# Antibody mutations against a Bradyrhizobium universal stress protein

Target, a universal stress protein from Bradyrhizobium: MYRRILLAFDGSPDGRDALVHAQNVAAACGSTVHLVAVVDSPKQMLALEEGASSLANKAVETRALLEEAVRQLTGTGCAAAGKLNYGRPAEQIMLAAVEIGADLIIVGRRYQGALARYLNGQADESMLPQPPCSVLIVAKSERAQAA

Starting antibody Fv, with heavy (HC) and light (LC) chains each numbered sequentially: VH: EVQLVESGGGLIQPGGSLRLSCAASGLTVSDYSMSWVRQAPGKGLEWVSVIYPKGITFYADSVKGRFTISRDNSKNTLYLQMNSLRAEDTAVYYCARYFLDDPSWGQGTLVTVSS VL: DIQMTQSPSSLSASVGDRVTITCQASQDIYLNLNWYQQKPGKAPKLLIYDASNLHTGVPSRFSGSGSGTDFTFTISSLQPEDIATYYCQQNYNSPQTFGQGTRLEIK

The predicted pose of the binder on its target:
Amino acid sequence: MYRRILLAFDGSPDGRDALVHAQNVAAACGSTVHLVAVVDSPKQMLALEEGASSLANKAVETRALLEEAVRQLTGTGCAAAGKLNYGRPAEQIMLAAVEIGADLIIVGRRYQGALARYLNGQADESMLPQPPCSVLIVAKSERAQAA
Amino acid sequence: EVQLVESGGGLIQPGGSLRLSCAASGLTVSDYSMSWVRQAPGKGLEWVSVIYPKGITFYADSVKGRFTISRDNSKNTLYLQMNSLRAEDTAVYYCARYFLDDPSWGQGTLVTVSS
Amino acid sequence: DIQMTQSPSSLSASVGDRVTITCQASQDIYLNLNWYQQKPGKAPKLLIYDASNLHTGVPSRFSGSGSGTDFTFTISSLQPEDIATYYCQQNYNSPQTFGQGTRLEIK
């Protein structure tokens, strides 16, 4: 079954639904949950006017959200740890999954487009042409809206 | 306590082969990214190779096609098979484990490649 | 491969001095930069990860800063036990390459 789950966490509503889903899968399978949050920066000249401090500020904010999410999981008895990565989201999610030996990658809808571009060969083809394990994309809850 | 102990270094002629071993205790080798890093005498650190928990491997361009990283999970041991050795491969070889920004390193084993 | 260029290659300073070492990456690596200390005959020891975070047990006189391609490592007040060679390492992709090192000596 799943022993090591990678959760790509971004603090959005879809990201929080993904967190709950990861918690449920981990409870059912006795899994550990590794959270990764990816800090991405604008590609160009923002580094000239606000680049370094903007990236550092994003990192501080993202770390706080990540730590809160880890505490939520550990507070329910789940074995969990978090890591902040920097770069292109799809590449960093795949690298993190490889590093921890993930059996399952869980992502919110926010990462869906980036992952699709990666899997279609838009990213550097030298590394991982396909995901190292199953990927679960968690969308927002439709049950609450349908009721 | 994590311990990584390298062995198998020695003197070899150019074109020869050696296999380095890294015996691990306090961790399970197959649970972590395991790497080889080398250091030529009086020179800096050079990353050589990595093996990830699911068996995916990567190599530095300088060793690609000549070196093979592997592991034996029953012996909890990491290996580096080095073929077609060159003088430029002379170095102390370290094994290392990465874990959530808390790496562990062995003490190193010396490989000398000379005529 | 991402090339990492350190400056200076060697450095001599007195106890109590502020020491600065720089590292430049050949491409944007965001904050994916580590700093290692290596004493003669010993394995490298991680000091700083992700450009600016002190590894557990590392004295507060060590610090790091920078992002993108330009990074700085600082010892605020040099101590005798800081004699070592210091390396930056990018952790953005494989191979996770090192700078060529900076040998630090006490006058």

All structures and binding outcomes here are computed predictions, and none has been measured.

## LC Ser94Lys

Does LC Ser94Lys give better affinity for the target than the starting design has?

Prediction: Yes, better affinity. In CDR-L3, Ser94 only grazes the target's Met127. The longer lysine reaches toward Leu95 and Glu99 on a target helix, though it too makes only light contact. A positive charge near Glu99 may help, but no salt bridge appears. This variant becomes the baseline, the design on which further mutations are made.

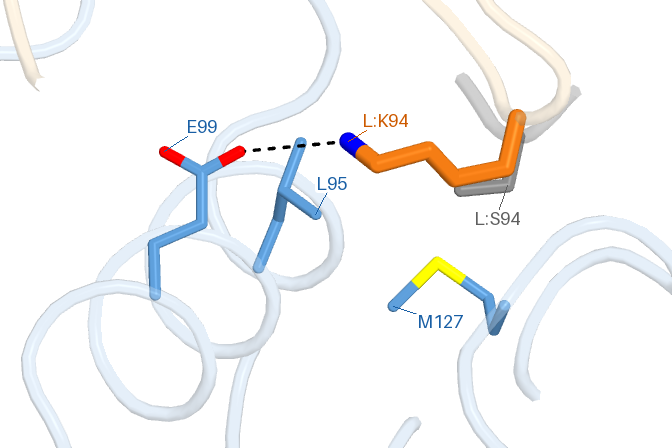
LC Ser94Lys near target Leu95, Glu99 and Met127, with the old side chain in gray, the new one in orange and target residues in blue. These views use one predicted model apiece and draw its polar contacts as dashes; the description keeps to bonds found in a majority of the models.

## HC Lys54Gly

Can the HC Lys54Gly variant out-bind the baseline?

Prediction: No, it falls short. Lys54 in CDR-H2 lies against the target's Gly101, hydrogen-bonds to the backbone of Ala102 and forms a salt bridge with Asp103. Glycine retains only a faint contact with Gly101. Losing this hold on the target loop probably accounts for the decline in this setting, and Lys54 stays.

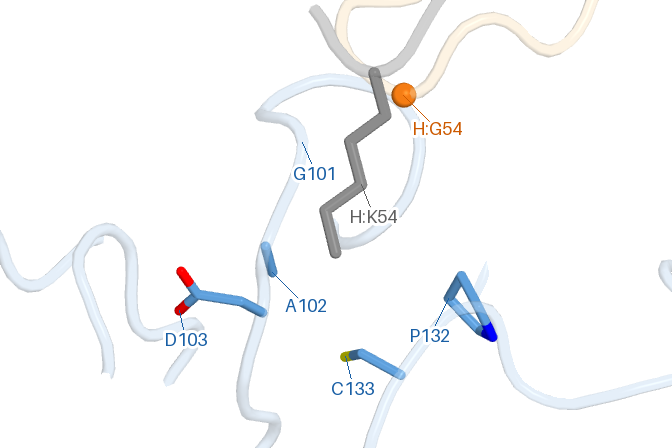
HC Lys54Gly with target Gly101, Ala102, Asp103, Pro132 and Cys133.

## LC Pro95Ile

Is binding to the target worse or better with LC Pro95Ile?

Prediction: Better. Pro95 in CDR-L3 has no lasting contact with the target, whereas isoleucine settles against the target's Met127. A branched hydrocarbon suits methionine's flexible, nonpolar side chain, so the added packing is a plausible cause. Replacing proline may also let the loop adjust. Ile95 joins Lys94 in the baseline.

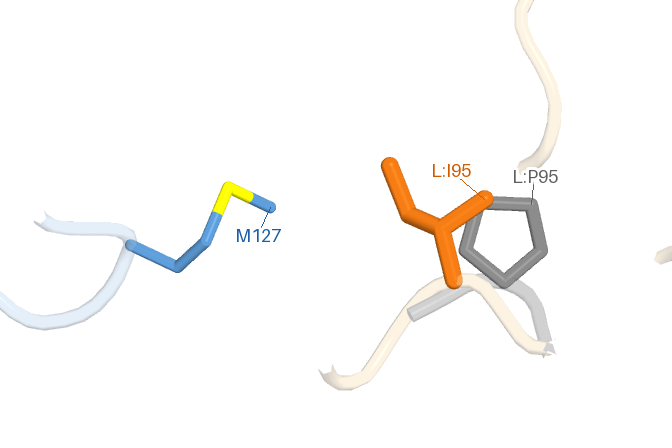
LC Pro95Ile with target Met127.

## LC Asp50Gly

How does LC Asp50Gly look for binding?

Prediction: Poor; binding deteriorates. Asp50 in CDR-L2 rests against Tyr86, on a target strand, and glycine loses that contact. Although aspartate is charged, its contribution here seems to be filling space beside the aromatic ring. The baseline keeps Asp50.

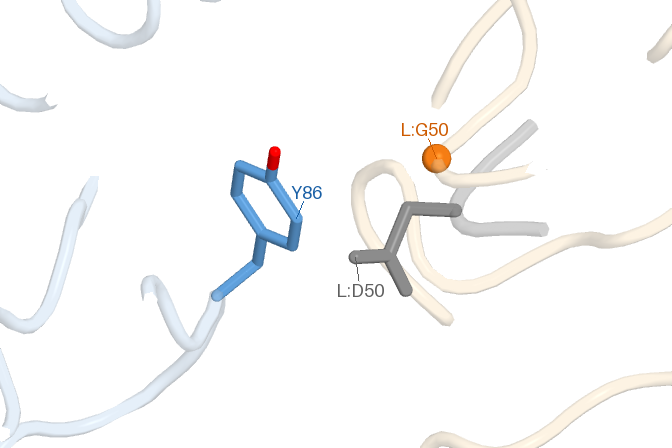
LC Asp50Gly with target Tyr86.

## HC Ser33Asp

What consequence does HC Ser33Asp have for binding?

Prediction: Binding becomes much weaker. Ser33 in CDR-H1 hydrogen-bonds to the target's Glu99. Aspartate instead puts a negative charge close to that glutamate. Exchanging a hydrogen bond for repulsion between two carboxylates likely explains the large loss, and the mutation is discarded.

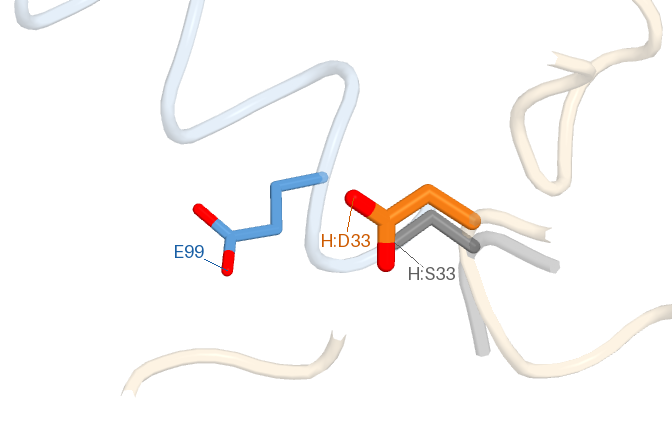
HC Ser33Asp with target Glu99.

## HC Tyr52His and LC Asn91His

What is the verdict on HC Tyr52His together with LC Asn91His?

Prediction: Beneficial. In CDR-H2, histidine lies against the target's Val98 and Glu99, just as tyrosine does. In CDR-L3, neither asparagine nor histidine at position 91 touches the target consistently.

The new interactions arise elsewhere. HC Ser33 hydrogen-bonds to the backbone of target Glu99, the backbone of LC Tyr92 bonds to target Gln92, and LC Lys94 makes a backbone-to-backbone hydrogen bond with target Ser126. This suggests that the binder seats itself a little differently, but neither mutation can be credited alone. Both enter the baseline.

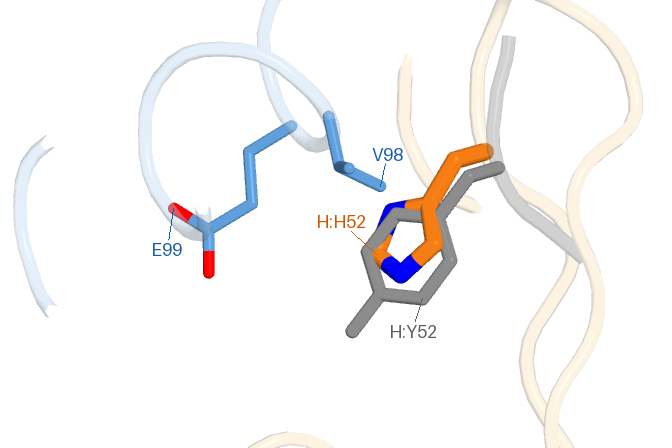
HC Tyr52His with target Val98 and Glu99.

## HC Lys54Gly and LC Asn93Phe

Does combining HC Lys54Gly with LC Asn93Phe give better affinity than the baseline has?

Prediction: No, poorer affinity. HC Gly54 gives up the salt bridge to the target's Asp103 and most of the contact with Gly101. In CDR-L3, Asn93 touches and hydrogen-bonds to the target's Ser126, while phenylalanine leans on Met127 instead.

LC Tyr30 gains a contact with target Ser41, but HC Phe58 leaves target Leu128 and LC Lys94 loses its backbone bond to Ser126. The bulky ring may disturb the fit along this target loop, though this variant alone cannot separate the two mutations. Neither is kept.

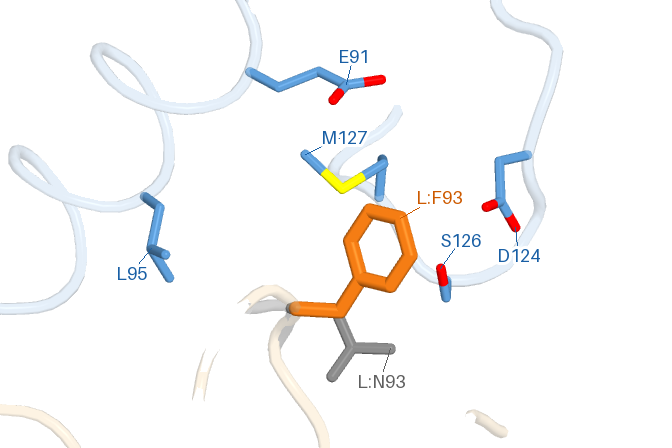
LC Asn93Phe with target Glu91, Leu95, Asp124, Ser126 and Met127.

## HC Lys54Gly in the current baseline

Can HC Lys54Gly on its own out-bind the baseline as it now stands?

Prediction: No, it ties. Glycine again loses the salt bridge to the target's Asp103 and only brushes Gly101. In this baseline, however, Lys54 already lacks its hydrogen bond to target Ala102, so there may be less to lose. Contacts gained elsewhere could also compensate.

The tie points to LC Asn93Phe, alone or in combination, as the source of the previous variant's decline. The baseline retains Lys54.

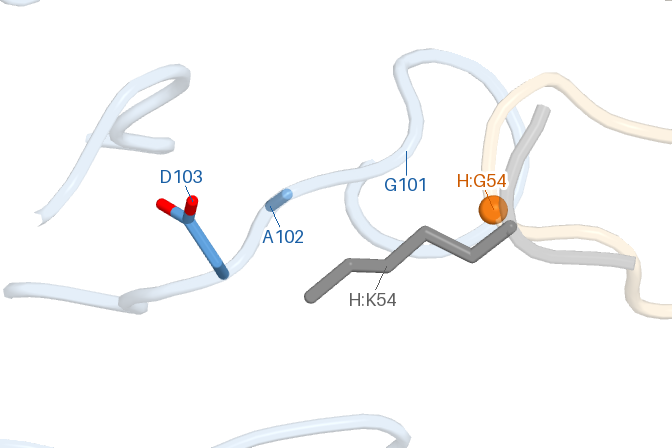
HC Lys54Gly with target Gly101, Ala102 and Asp103.

## LC Asn32Pro

Is binding worse or better with LC Asn32Pro?

Prediction: Much worse. Asn32 in CDR-L1 hydrogen-bonds to the backbone of the target's Tyr86. Proline touches Tyr86 but has no polar side chain to make that bond, and its ring restricts the loop's shape. The disturbance appears to spread, since LC Asn93 lets go of target Ser126 and HC Phe58 of target Leu128. Asn32 stays.

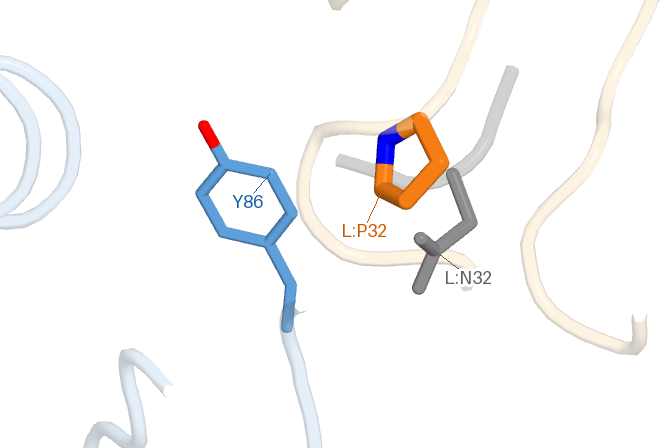
LC Asn32Pro with target Tyr86.

## HC Leu100Phe and LC Tyr92Phe

How do HC Leu100Phe and LC Tyr92Phe together look for binding?

Prediction: Unremarkable, with binding about unchanged. At position 100 in CDR-H3, phenylalanine rests against the target's Lys83, as leucine does. In CDR-L3, Phe92 loses tyrosine's contact with target Met127 but preserves the hydrogen bond to Gln92, which comes from the binder's backbone and needs no hydroxyl. Both swaps may be tolerated, or their effects may cancel. The baseline is unchanged.

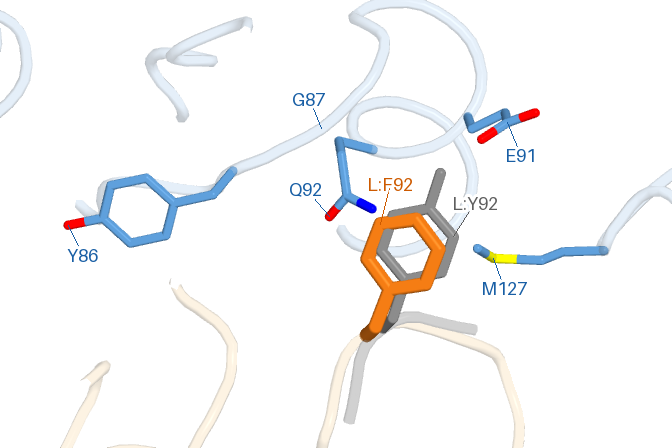
LC Tyr92Phe with target Tyr86, Gly87, Glu91, Gln92 and Met127.

## HC Pro53His

What consequence does HC Pro53His have for binding?

Prediction: Binding becomes much weaker. Pro53 in CDR-H2 nestles against the target's Glu99, Ile100 and Gly101, where a helix gives way to a loop. Histidine keeps the last two contacts but loses Glu99. The hydrogen bonds from HC Ser33 to the Glu99 backbone and from LC Lys94 to target Ser126 also disappear.

A new bond from framework residue LC Ser67 to the backbone of target Ala52 does not compensate. The larger residue probably shifts the binder out of a close fit that compact, rigid proline allows. Pro53 is retained.

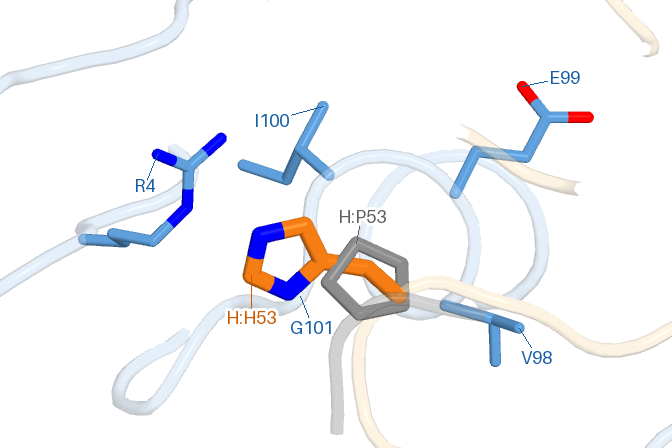
HC Pro53His with target Arg4, Val98, Glu99, Ile100 and Gly101.

## HC Pro53Arg and LC Asn32Ile

What is the verdict on HC Pro53Arg together with LC Asn32Ile?

Prediction: Highly detrimental. In the baseline, HC Pro53 fits against target residues Glu99 to Gly101, and LC Asn32 bonds to the backbone of target Tyr86. The variant has no reliably predicted placement on the target, so its contacts cannot be described.

Arginine is much larger than proline, and isoleucine's side chain cannot hydrogen-bond. Either could be responsible, given the earlier results at both positions. Both mutations are dropped.

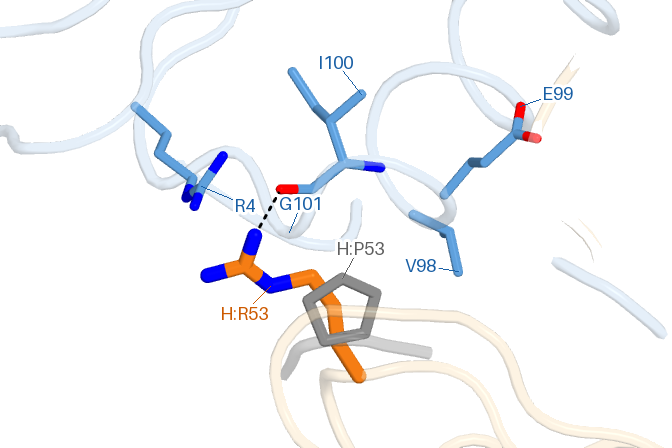
HC Pro53Arg with target Arg4, Val98, Glu99, Ile100 and Gly101.

## LC Asn93Gly

Does LC Asn93Gly give better affinity than the baseline has?

Prediction: No, about equal affinity. Glycine forfeits asparagine's hydrogen bond and close contact with the target's Ser126, and only skims Leu95, Ser126 and Met127. LC Tyr30 also loses a hydrogen bond to target Asp40.

These interactions seem dispensable here. The trouble with phenylalanine at position 93 is therefore more plausibly its bulk than the loss of asparagine's bond. The baseline keeps Asn93.

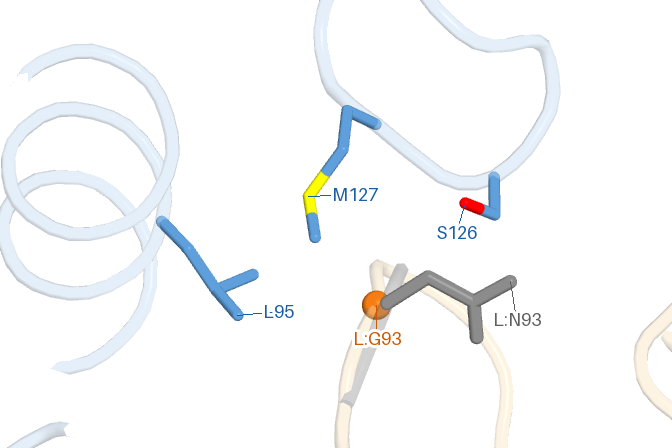
LC Asn93Gly with target Leu95, Ser126 and Met127.

## HC Asp101Thr

Can the HC Asp101Thr variant out-bind the baseline?

Prediction: No, it ties. Asp101 in CDR-H3 forms a salt bridge with the target's Lys83 in the starting design, but has no persistent target contact in the current baseline. Threonine makes none either, which likely explains why removing the charge matters little. The mutation is not adopted.

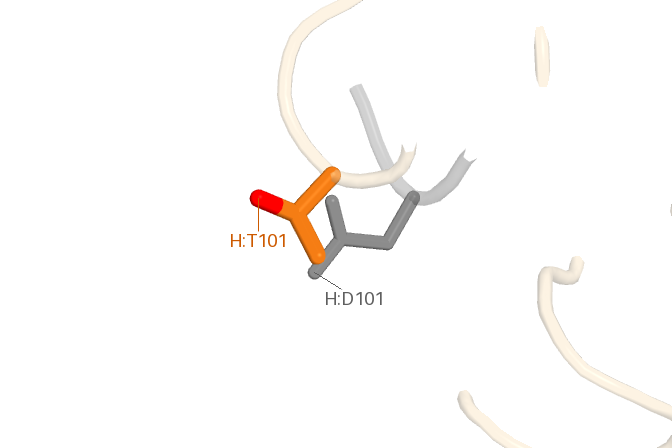
HC Asp101Thr, with no target residue close enough to be drawn.

## The final design

The best design carries HC Tyr52His, LC Asn91His, LC Ser94Lys and LC Pro95Ile. It is predicted to bind far better than the starting design, and its interface is modelled with confidence.

Final sequence: VH: EVQLVESGGGLIQPGGSLRLSCAASGLTVSDYSMSWVRQAPGKGLEWVSVIHPKGITFYADSVKGRFTISRDNSKNTLYLQMNSLRAEDTAVYYCARYFLDDPSWGQGTLVTVSS VL: DIQMTQSPSSLSASVGDRVTITCQASQDIYLNLNWYQQKPGKAPKLLIYDASNLHTGVPSRFSGSGSGTDFTFTISSLQPEDIATYYCQQHYNKIQTFGQGTRLEIK

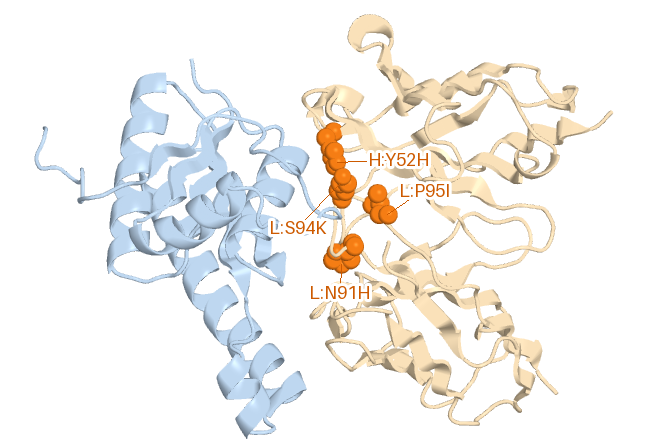
The whole final complex, with the target in pale blue, the binder in pale orange and side chains that differ from the start as orange spheres.

## What this target wants from a binder

The predictions favor a close fit around the target's Val98 to Gly101. That means compact proline at HC 53 and a small, neutral hydrogen-bonding residue such as serine at HC 33, with histidine at HC 52 lying against Val98 and Glu99. At target Tyr86, they favor asparagine at LC 32 to bond with the backbone and a side chain at LC 50 to rest against the residue.

In CDR-L3, lysine at LC 94 and hydrophobic isoleucine at LC 95 each improve predicted binding, although Ile95 no longer shows a steady contact with Met127 in the final model. The two histidines are supported only as a pair. The salt bridge from HC Lys54 to target Asp103 matters in one setting or is accompanied there by a bond that does, but is dispensable later, and LC 93 and HC 101 tolerate glycine and threonine respectively.

The predictions argue against negative charge at HC 33 beside Glu99, large residues at HC 53, proline at LC 32, glycine at LC 50 and, less certainly, a bulky ring at LC 93.